Biochemist: Which surface of the target, a DUF3168 domain-containing protein from Oscillospiraceae, does this 76-residue minibinder cover?

The target is: MTTSIVNRIDEWITRVKGYGAVRAFEFIPGYPAHKTPSPVTKYTVAVTEREEKTNTFFIGNQTAEGCAGRLHEIELCLRVYAPEGSSGSALLRASTLLMDALEKQDDENAIDVLILSGIGYDTAARVEYRDVTARLSMIEEAAA

The starting binder is: SMSKEEKKKYVLEKLKQLLEVAKREGKPQRLIDILEDLIKILEELNVDEFIEAVKKEKYSKNEEILVKLVIEELQQ

Co-folded model of the target and the binder:
């Protein structure tokens, strides 16, 4: 992932953090569960990158300096942890609010699909979670 | 060093190749739609008319970048 793409994703996540009910959520790096706050007192979102695929493409004659683009296909996982004592319906609602914020703040129209997982349980942190997977497509100009 | 007509021909061929790859690889419909749109407009208009037409359209960031690359190639 290039610096330009990282910055575009960071800006998008920053906008998401400031949108609607998601403003009350805590965002943390997606690292091992033993670093997750315990107890979890707020809806907490851990953001990780799962994979990236890139393809360079050319417009025009390949034997000359032609204009080139790079297509990035990126998969992000946003894991939503419920505070202790939350209902399953509250976690679903929180996850849905995050999905809405992701879409509403997608100024680049980069989201190809959002996928919401079923309920999981993090045994180390003793909390329920749901994963929101975002598959993105982002184009950038290729450097010569 | 290419004429405008030669540039149009090569850009059209490349866009059609990109469209074919996009369809084959199952790329998002939005990418397929913009490629088809650009091909249609460039087939119907000369280079100067194409550039004027696409500058009046509102595009998403990804579409704008693709359109920018096409315009730059046509103008070189």
């Amino acid at each position: 992932m290039t610096t330009s793409i990282v910055n575009r994703i960071d800006e998008w996540i920053t906008r998401v953090k400031g949108y609607g009910a998601v403003r009350a959520f805590e965002f943390i790096p997606g690292y091992p569960a033993h670093k997750t706050p315990s107890p979890v007192t707020k809806y907490t979102v851990a953001v990780t990158e799962r994979e990236e695929k890139t393809n360079t493409f050319f417009i025009g004659n390949q034997t000359a300096e032609g204009c080139a683009g790079r297509l990035h296909e990126i998969e992000l996982c946003l894991r939503v942890y419920a505070p202790e004592g939350s209902s399953g319906s509250a976690l679903l609602r929180a996850s849905t609010l995050l999905m809405d914020a992701l879409e509403k703040q997608d100024d680049e129209n980069a989201i190809d699909v959002l996928i919401l997982s079923g309920i999981g349980y993090d045994t180390a942190a003793r909390v329920e979670y749901r994963d929101v997977t975002a598959r993105l497509s982002m184009i950038e100009e290729a450097a010569a | 060093s290419m004429s405008k007509e030669e540039k149009k021909k090569y850009v059209l061929e490349k866009l059609k190749q990109l469209l074919e790859v996009a369809k084959r690889e199952g790329k998002p419909q939005r990418l397929i739609d913009i490629l088809e749109d650009l091909i249609k407009i460039l087939e119907e208009l000369n280079v100067d008319e194409f550039i004027e037409a696409v500058k009046k359209e509102k595009y998403s960031k990804n579409e704008e970048i693709l359109v920018k690359l096409v315009i730059e190639e046509l103008q070189q």

Structural biologist: It covers several strands and neighbouring loops, where the target's hydrophobic Phe57, Ile59 and Ile139 are bordered by polar residues such as Arg8, Asn109, Asp112 and Glu141. All the structures and changes in binding here are computed, not measured.

Biochemist: How does R30G fare, in the binder's second helix?

Structural biologist: Arg30 hydrogen-bonds to the target backbone at Asn109 and Ile111 and forms a salt bridge with Asp112. The mutation is predicted to be neutral, so the starting design remains the running best. Glycine makes no lasting contact, suggesting that arginine's interactions bring little net gain.

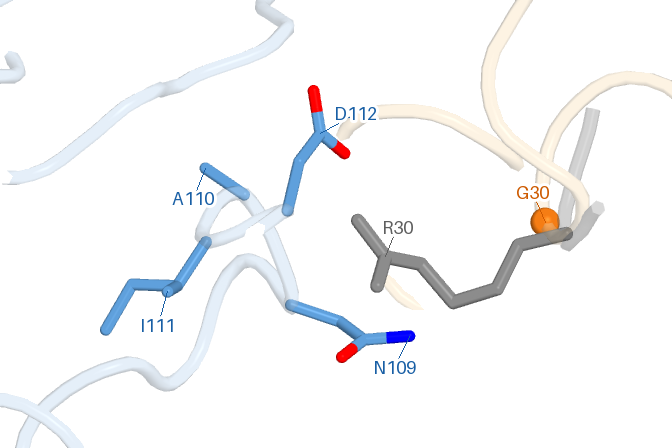
R30G is shown with the old side chain gray, the new residue orange, and target Asn109, Ile111 and Asp112 blue. In every panel, a dashed line is a polar contact in that particular model; the discussion ignores those that don't recur across predictions.

Biochemist: What about L18Y, in the first helix?

Structural biologist: Leu18 rests against target Phe57. This design scores below the running best. Tyrosine still meets Phe57, but binder Leu69 loses contact with target Cys67, so the larger ring may disturb nearby packing.

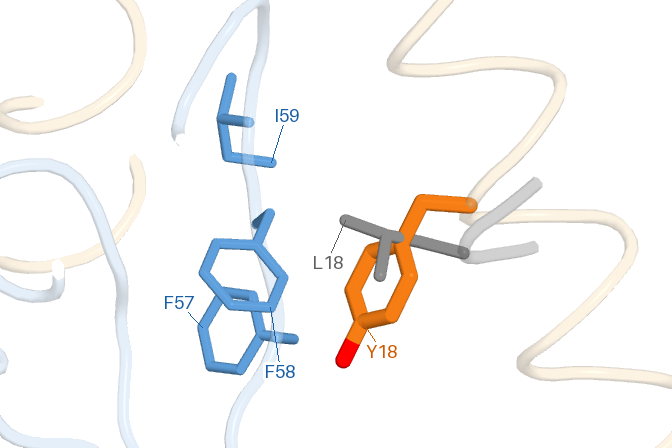
L18Y is shown beside target Phe57, Phe58 and Ile59.

Biochemist: And I65E, in the fourth helix?

Structural biologist: Ile65 lies against target Ile139 and Glu140. The mutation is predicted to be deleterious. Glutamate keeps those contacts and adds a hydrogen bond to the target's Glu141 backbone, but that probably cannot repay the cost of partly burying a charge.

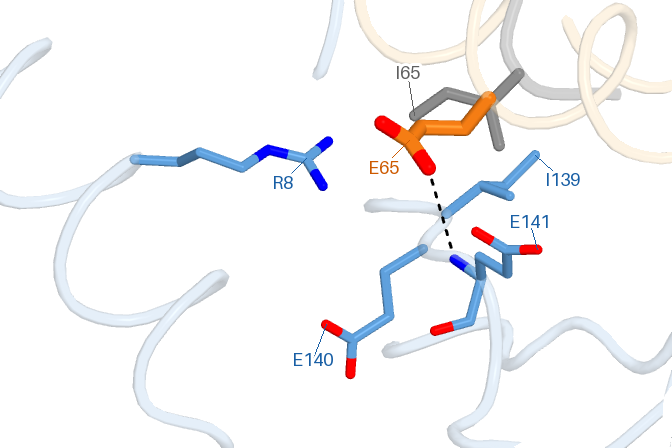
I65E appears with target Arg8, Ile139, Glu140 and Glu141.

Biochemist: What does K61G do in that helix?

Structural biologist: Lys61 touches target Glu108 and sits near the similarly charged Arg8. The design scores below the running best. Glycine removes the repulsion but hardly reaches Glu108, and its flexibility may also loosen the helix.

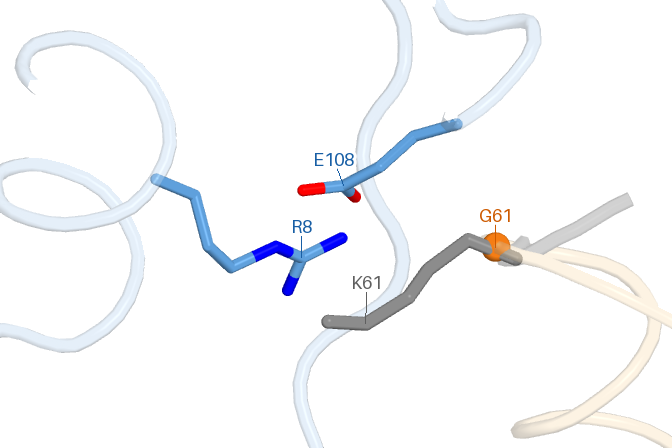
K61G is drawn with target Arg8 and Glu108.

Biochemist: What happens with R30K?

Structural biologist: It replaces the arginine that bonds to the target's Asn109 loop and pairs with Asp112. This is predicted to be beneficial, and the design becomes the running best. Lysine gives up the salt bridge, while hydrogen-bonding to target Asn109 and the Ile111 backbone. Its smaller charged tip may fit this loop more comfortably.

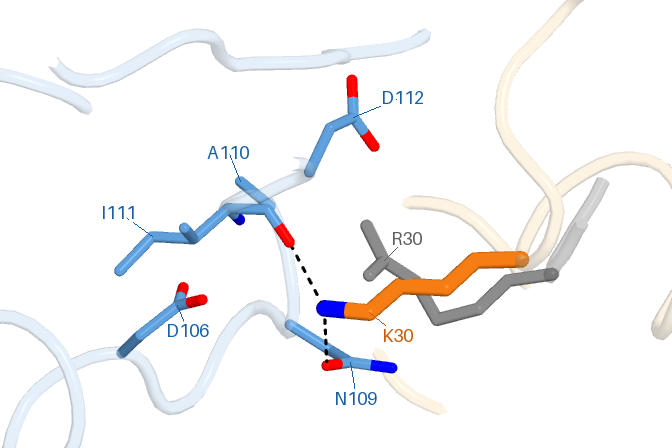
R30K is shown against target Asn109, Ala110, Ile111 and Asp112.

Biochemist: With Lys30 carried forward, how does I65K do?

Structural biologist: Ile65 still covers target Ile139 and Glu140. The design scores below the running best. Lysine keeps the Ile139 contact but brings positive charge near target Arg8. Since either charge does worse here, the position seems to prefer a hydrophobic side chain.

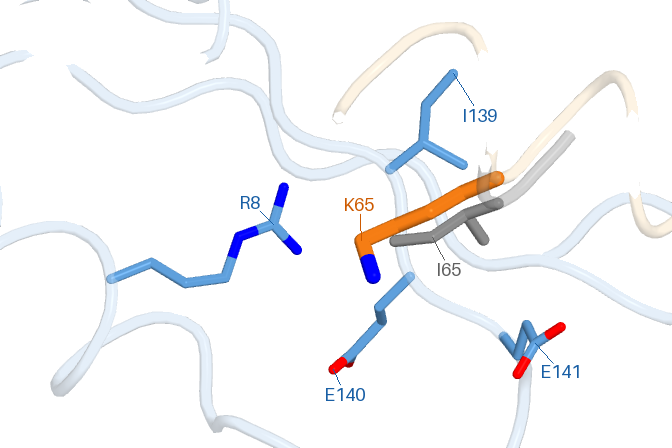
I65K appears among target Arg8, Ile139, Glu140 and Glu141.

Biochemist: What about L31Y, in the second helix?

Structural biologist: Leu31 only grazes target Leu71 and Ile139. This design scores above the running best and replaces it. Tyrosine settles against both residues, probably filling space that leucine leaves open. Nearby, binder Pro28 gains contact with target Glu73, while binder Lys27 leaves Leu71.

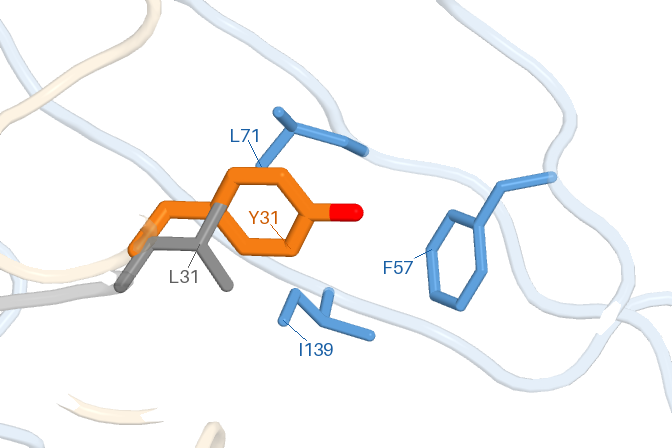
L31Y is drawn with target Phe57, Leu71 and Ile139.

Biochemist: And Y31M at the same position?

Structural biologist: Tyr31 spans target Leu71 and Ile139. The mutation is predicted to be deleterious, so tyrosine stays. Methionine holds only Ile139, and binder Pro28 loses target Glu73. A broad ring appears to cover this patch better than either aliphatic chain.

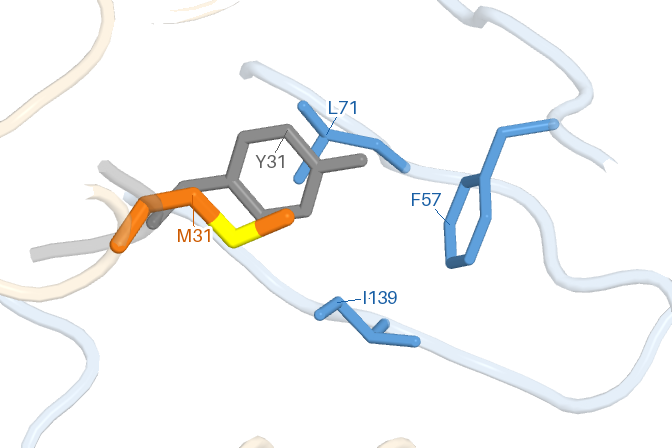
Y31M is shown near target Phe57, Leu71 and Ile139.

Biochemist: How does L69F fare, in the fourth helix?

Structural biologist: Leu69 nestles among target Phe57, Ile59, Cys67 and Ala68. The design scores far below the running best. Phenylalanine loses Cys67 and reaches target Gly69 and Glu141. Contact remains extensive, so the trouble may be the ring's size and rigid shape.

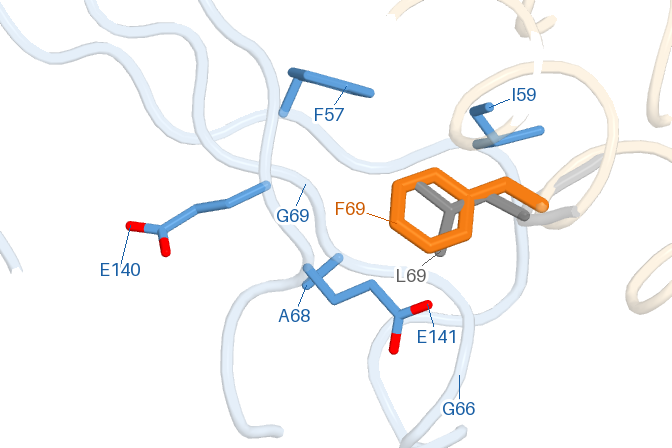
L69F appears with target Phe57, Ile59, Ala68, Gly69 and Glu141.

Biochemist: What about E72D, a turn further along?

Structural biologist: Glu72 just brushes target Cys67. The mutation is predicted to be neutral and is not kept. Aspartate sits near the negative charge of target Glu141, apparently at little cost, perhaps because the position is peripheral.

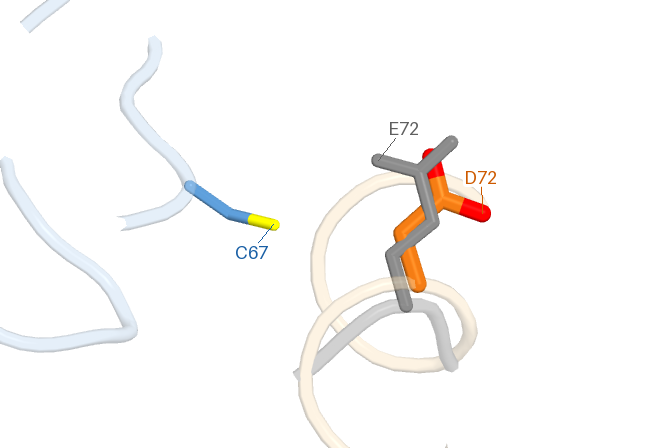
E72D is drawn beside target Cys67.

Biochemist: What does K30S do?

Structural biologist: Lys30 hydrogen-bonds to target Asn109 and to the backbone there and at Ile111. The design scores about level with the running best, and lysine stays. Serine bonds to target Asp112 instead, which may compensate for what is lost.

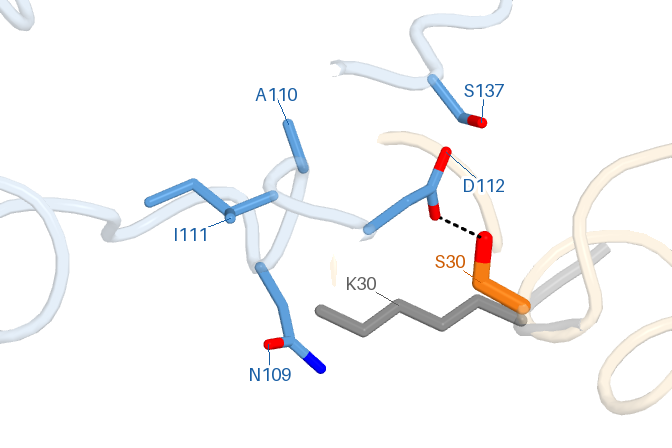
K30S is shown with target Asn109, Ile111, Asp112 and Ser137.

Biochemist: And S60D, in the loop before the fourth helix?

Structural biologist: Ser60 makes only glancing contact with target Glu108 and Asn109. The mutation is predicted to be beneficial and joins the running best. Aspartate lies against Asn109 and hydrogen-bonds to it, plausibly anchoring the loop. Binder Tyr10 also gains a hydrogen bond to target Asn61, which may contribute.

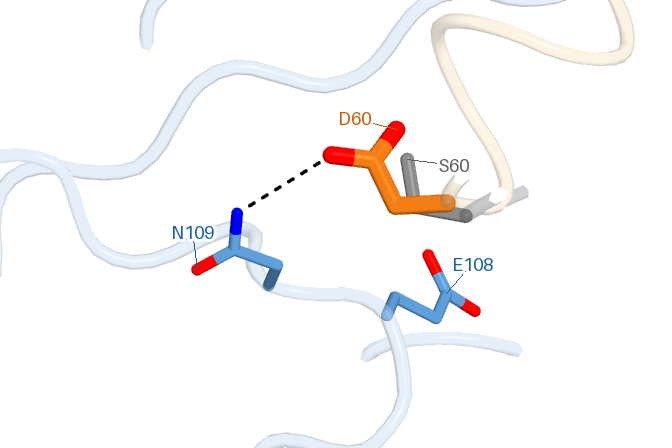
S60D appears beside target Glu108 and Asn109.

Biochemist: With Asp60 in place, what about K30Y?

Structural biologist: Lys30 still bonds to target Asn109 and Ile111. This design scores far below the running best. Tyrosine scarcely meets target Asn109 or Asp112. Lost bonds alone seem insufficient to explain this, since glycine is tolerated in the starting design; the bulky ring probably fits poorly.

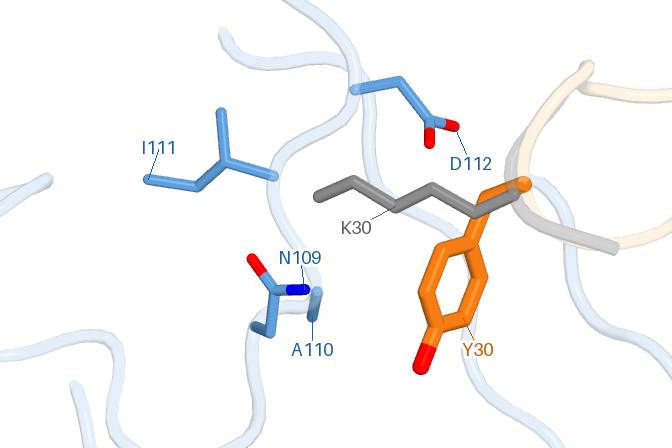
K30Y is drawn against target Asn109, Ala110, Ile111 and Asp112.

Biochemist: How does N62S do, early in the fourth helix?

Structural biologist: Asn62 hydrogen-bonds to target Arg8 and the backbone of Ser137 and Ile139, and rests on Met138 and Ile139. The mutation is predicted to be neutral, so asparagine stays. Serine preserves all of this except the Ser137 bond, which suggests that a smaller polar residue can do much the same job.

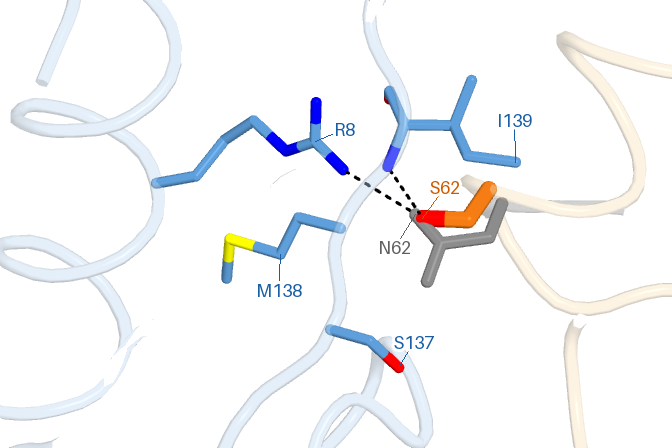
N62S is shown with target Arg8, Ser137, Met138 and Ile139.

Biochemist: What happens with K30R, restoring the original residue?

Structural biologist: Lys30 has its hydrogen bonds to target Asn109 and Ile111. The design scores below the running best. Arginine adds the target's Ala110 backbone and the Asp112 salt bridge, but binder Pro28 loses Asp112 and binder Tyr10 loses its bond to target Asn61. Arginine's extra contacts may come at the expense of fit elsewhere.

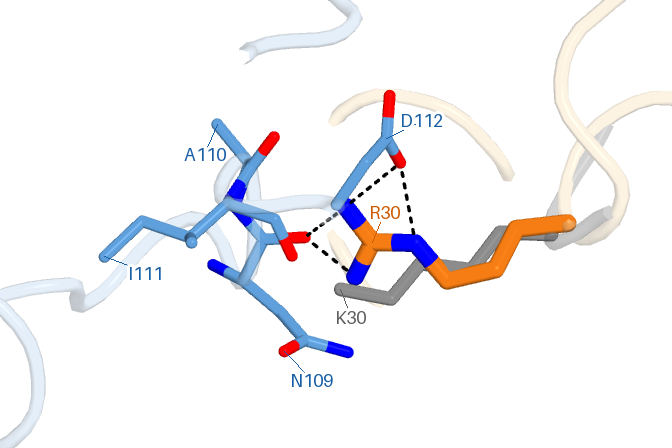
K30R appears with target Asn109, Ala110, Ile111 and Asp112.

Biochemist: And P28S, in the loop before the second helix?

Structural biologist: Pro28 sits against target Glu73, Asp112 and Ser137. The mutation is predicted to be deleterious. Serine trades that packing for a hydrogen bond to Asp112, and probably leaves the loop more flexible than proline does.

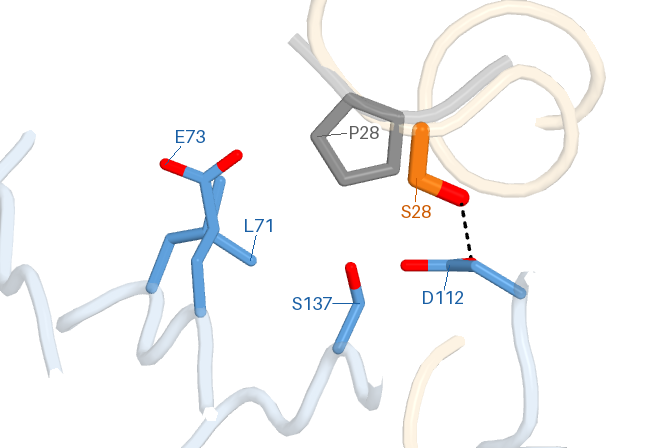
P28S is drawn among target Leu71, Glu73, Asp112 and Ser137.

Biochemist: What about L69E?

Structural biologist: Leu69 now contacts target Phe57 and Ala68. The mutation is predicted to be strongly deleterious. Glutamate loses both contacts and lies near target Glu141, so charge repulsion likely compounds the loss of hydrophobic packing.

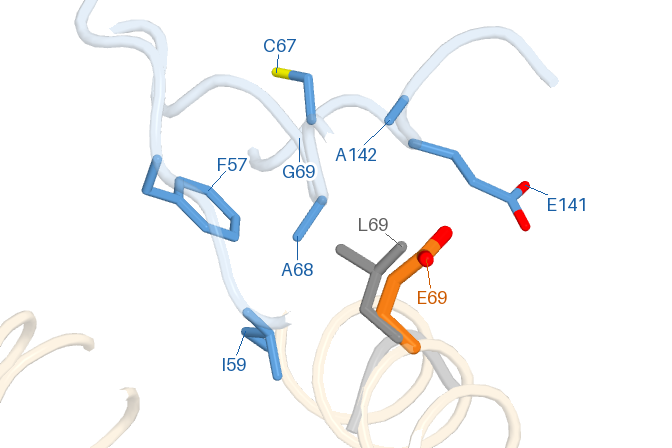
L69E is shown with target Phe57, Ile59, Ala68 and Glu141.

Biochemist: And L69A?

Structural biologist: It replaces the same leucine on target Phe57 and Ala68. The design scores far below the running best. Alanine only skims target Ile59 and probably leaves a gap. Together with phenylalanine and glutamate, it suggests that both size and hydrophobicity matter here.

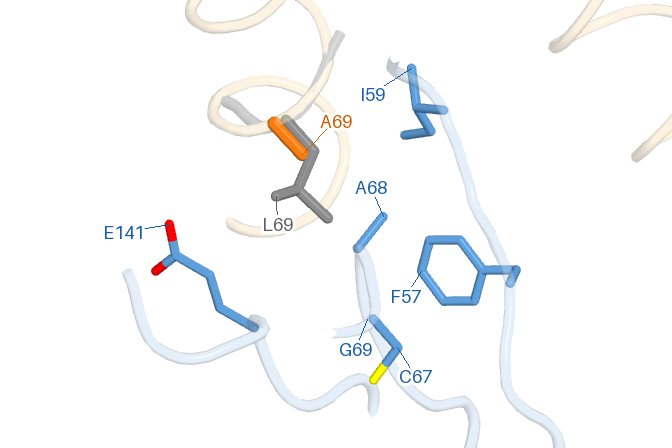
L69A appears near target Phe57, Ile59, Cys67 and Ala68.

Biochemist: How does the loop mutation K27Y fare?

Structural biologist: Lys27 forms a salt bridge with target Glu73, although it lies near target Lys53. The design scores below the running best. Tyrosine leans on target Asn55 and Leu71 instead, and binder Lys30 loses its bonds to the target's Asn109 side chain and Ile111 backbone. These losses seem to outweigh the new packing and the bonds that binder Tyr31 gains with target Ser137.

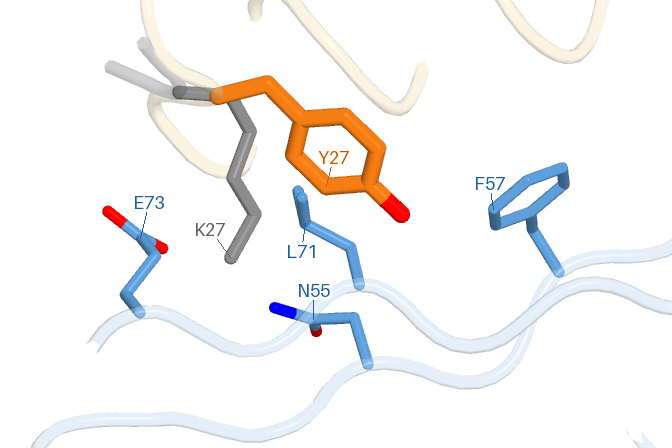
K27Y is drawn with target Asn55, Phe57, Leu71 and Glu73.

Biochemist: Which design is best overall?

Structural biologist: The one carrying R30K, L31Y and S60D. It scores far above the starting design, and its interface is predicted with confidence.

Its sequence is: SMSKEEKKKYVLEKLKQLLEVAKREGKPQKYIDILEDLIKILEELNVDEFIEAVKKEKYDKNEEILVKLVIEELQQ

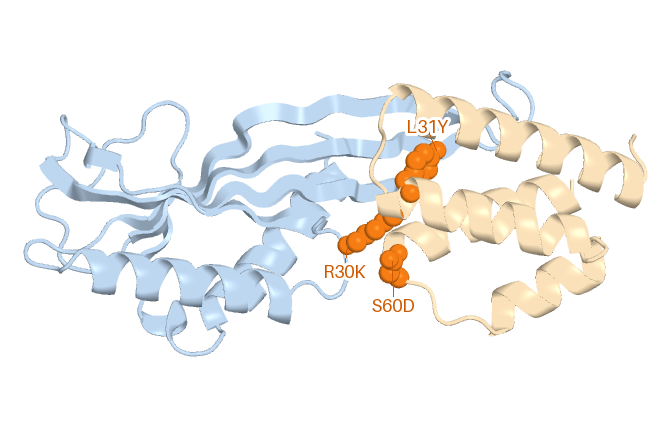
The final complex shows the target in pale blue and the binder in pale orange, with the R30K, L31Y and S60D side chains as orange spheres.

Biochemist: So what does this target want from a binder?

Structural biologist: The predictions favor closely fitted hydrophobic packing on the strands. Binder Leu69, on target Phe57 and Ala68, is especially sensitive, with larger, smaller and charged replacements all scoring far lower. They also favor binder Leu18 on target Phe57, Ile65 on target Ile139, and Tyr31 across target Leu71 and Ile139.

Around that core, they favor well-placed polar groups on the binder: Lys30 and Asp60 at the target's Asn109 loop, Lys27 paired with target Glu73, Lys61 against target Glu108, and Asn62 bonding to target Arg8 and the strand backbone. Serine is tolerated at binder positions 30 and 62, while proline is preferred at 28.

On the binder, the predictions argue against charge at 65, glycine at 61, and tyrosine at 18, 27 or especially 30. They also warn against choosing a residue for its extra contacts alone, since lysine scores above arginine at 30 despite giving up a salt bridge.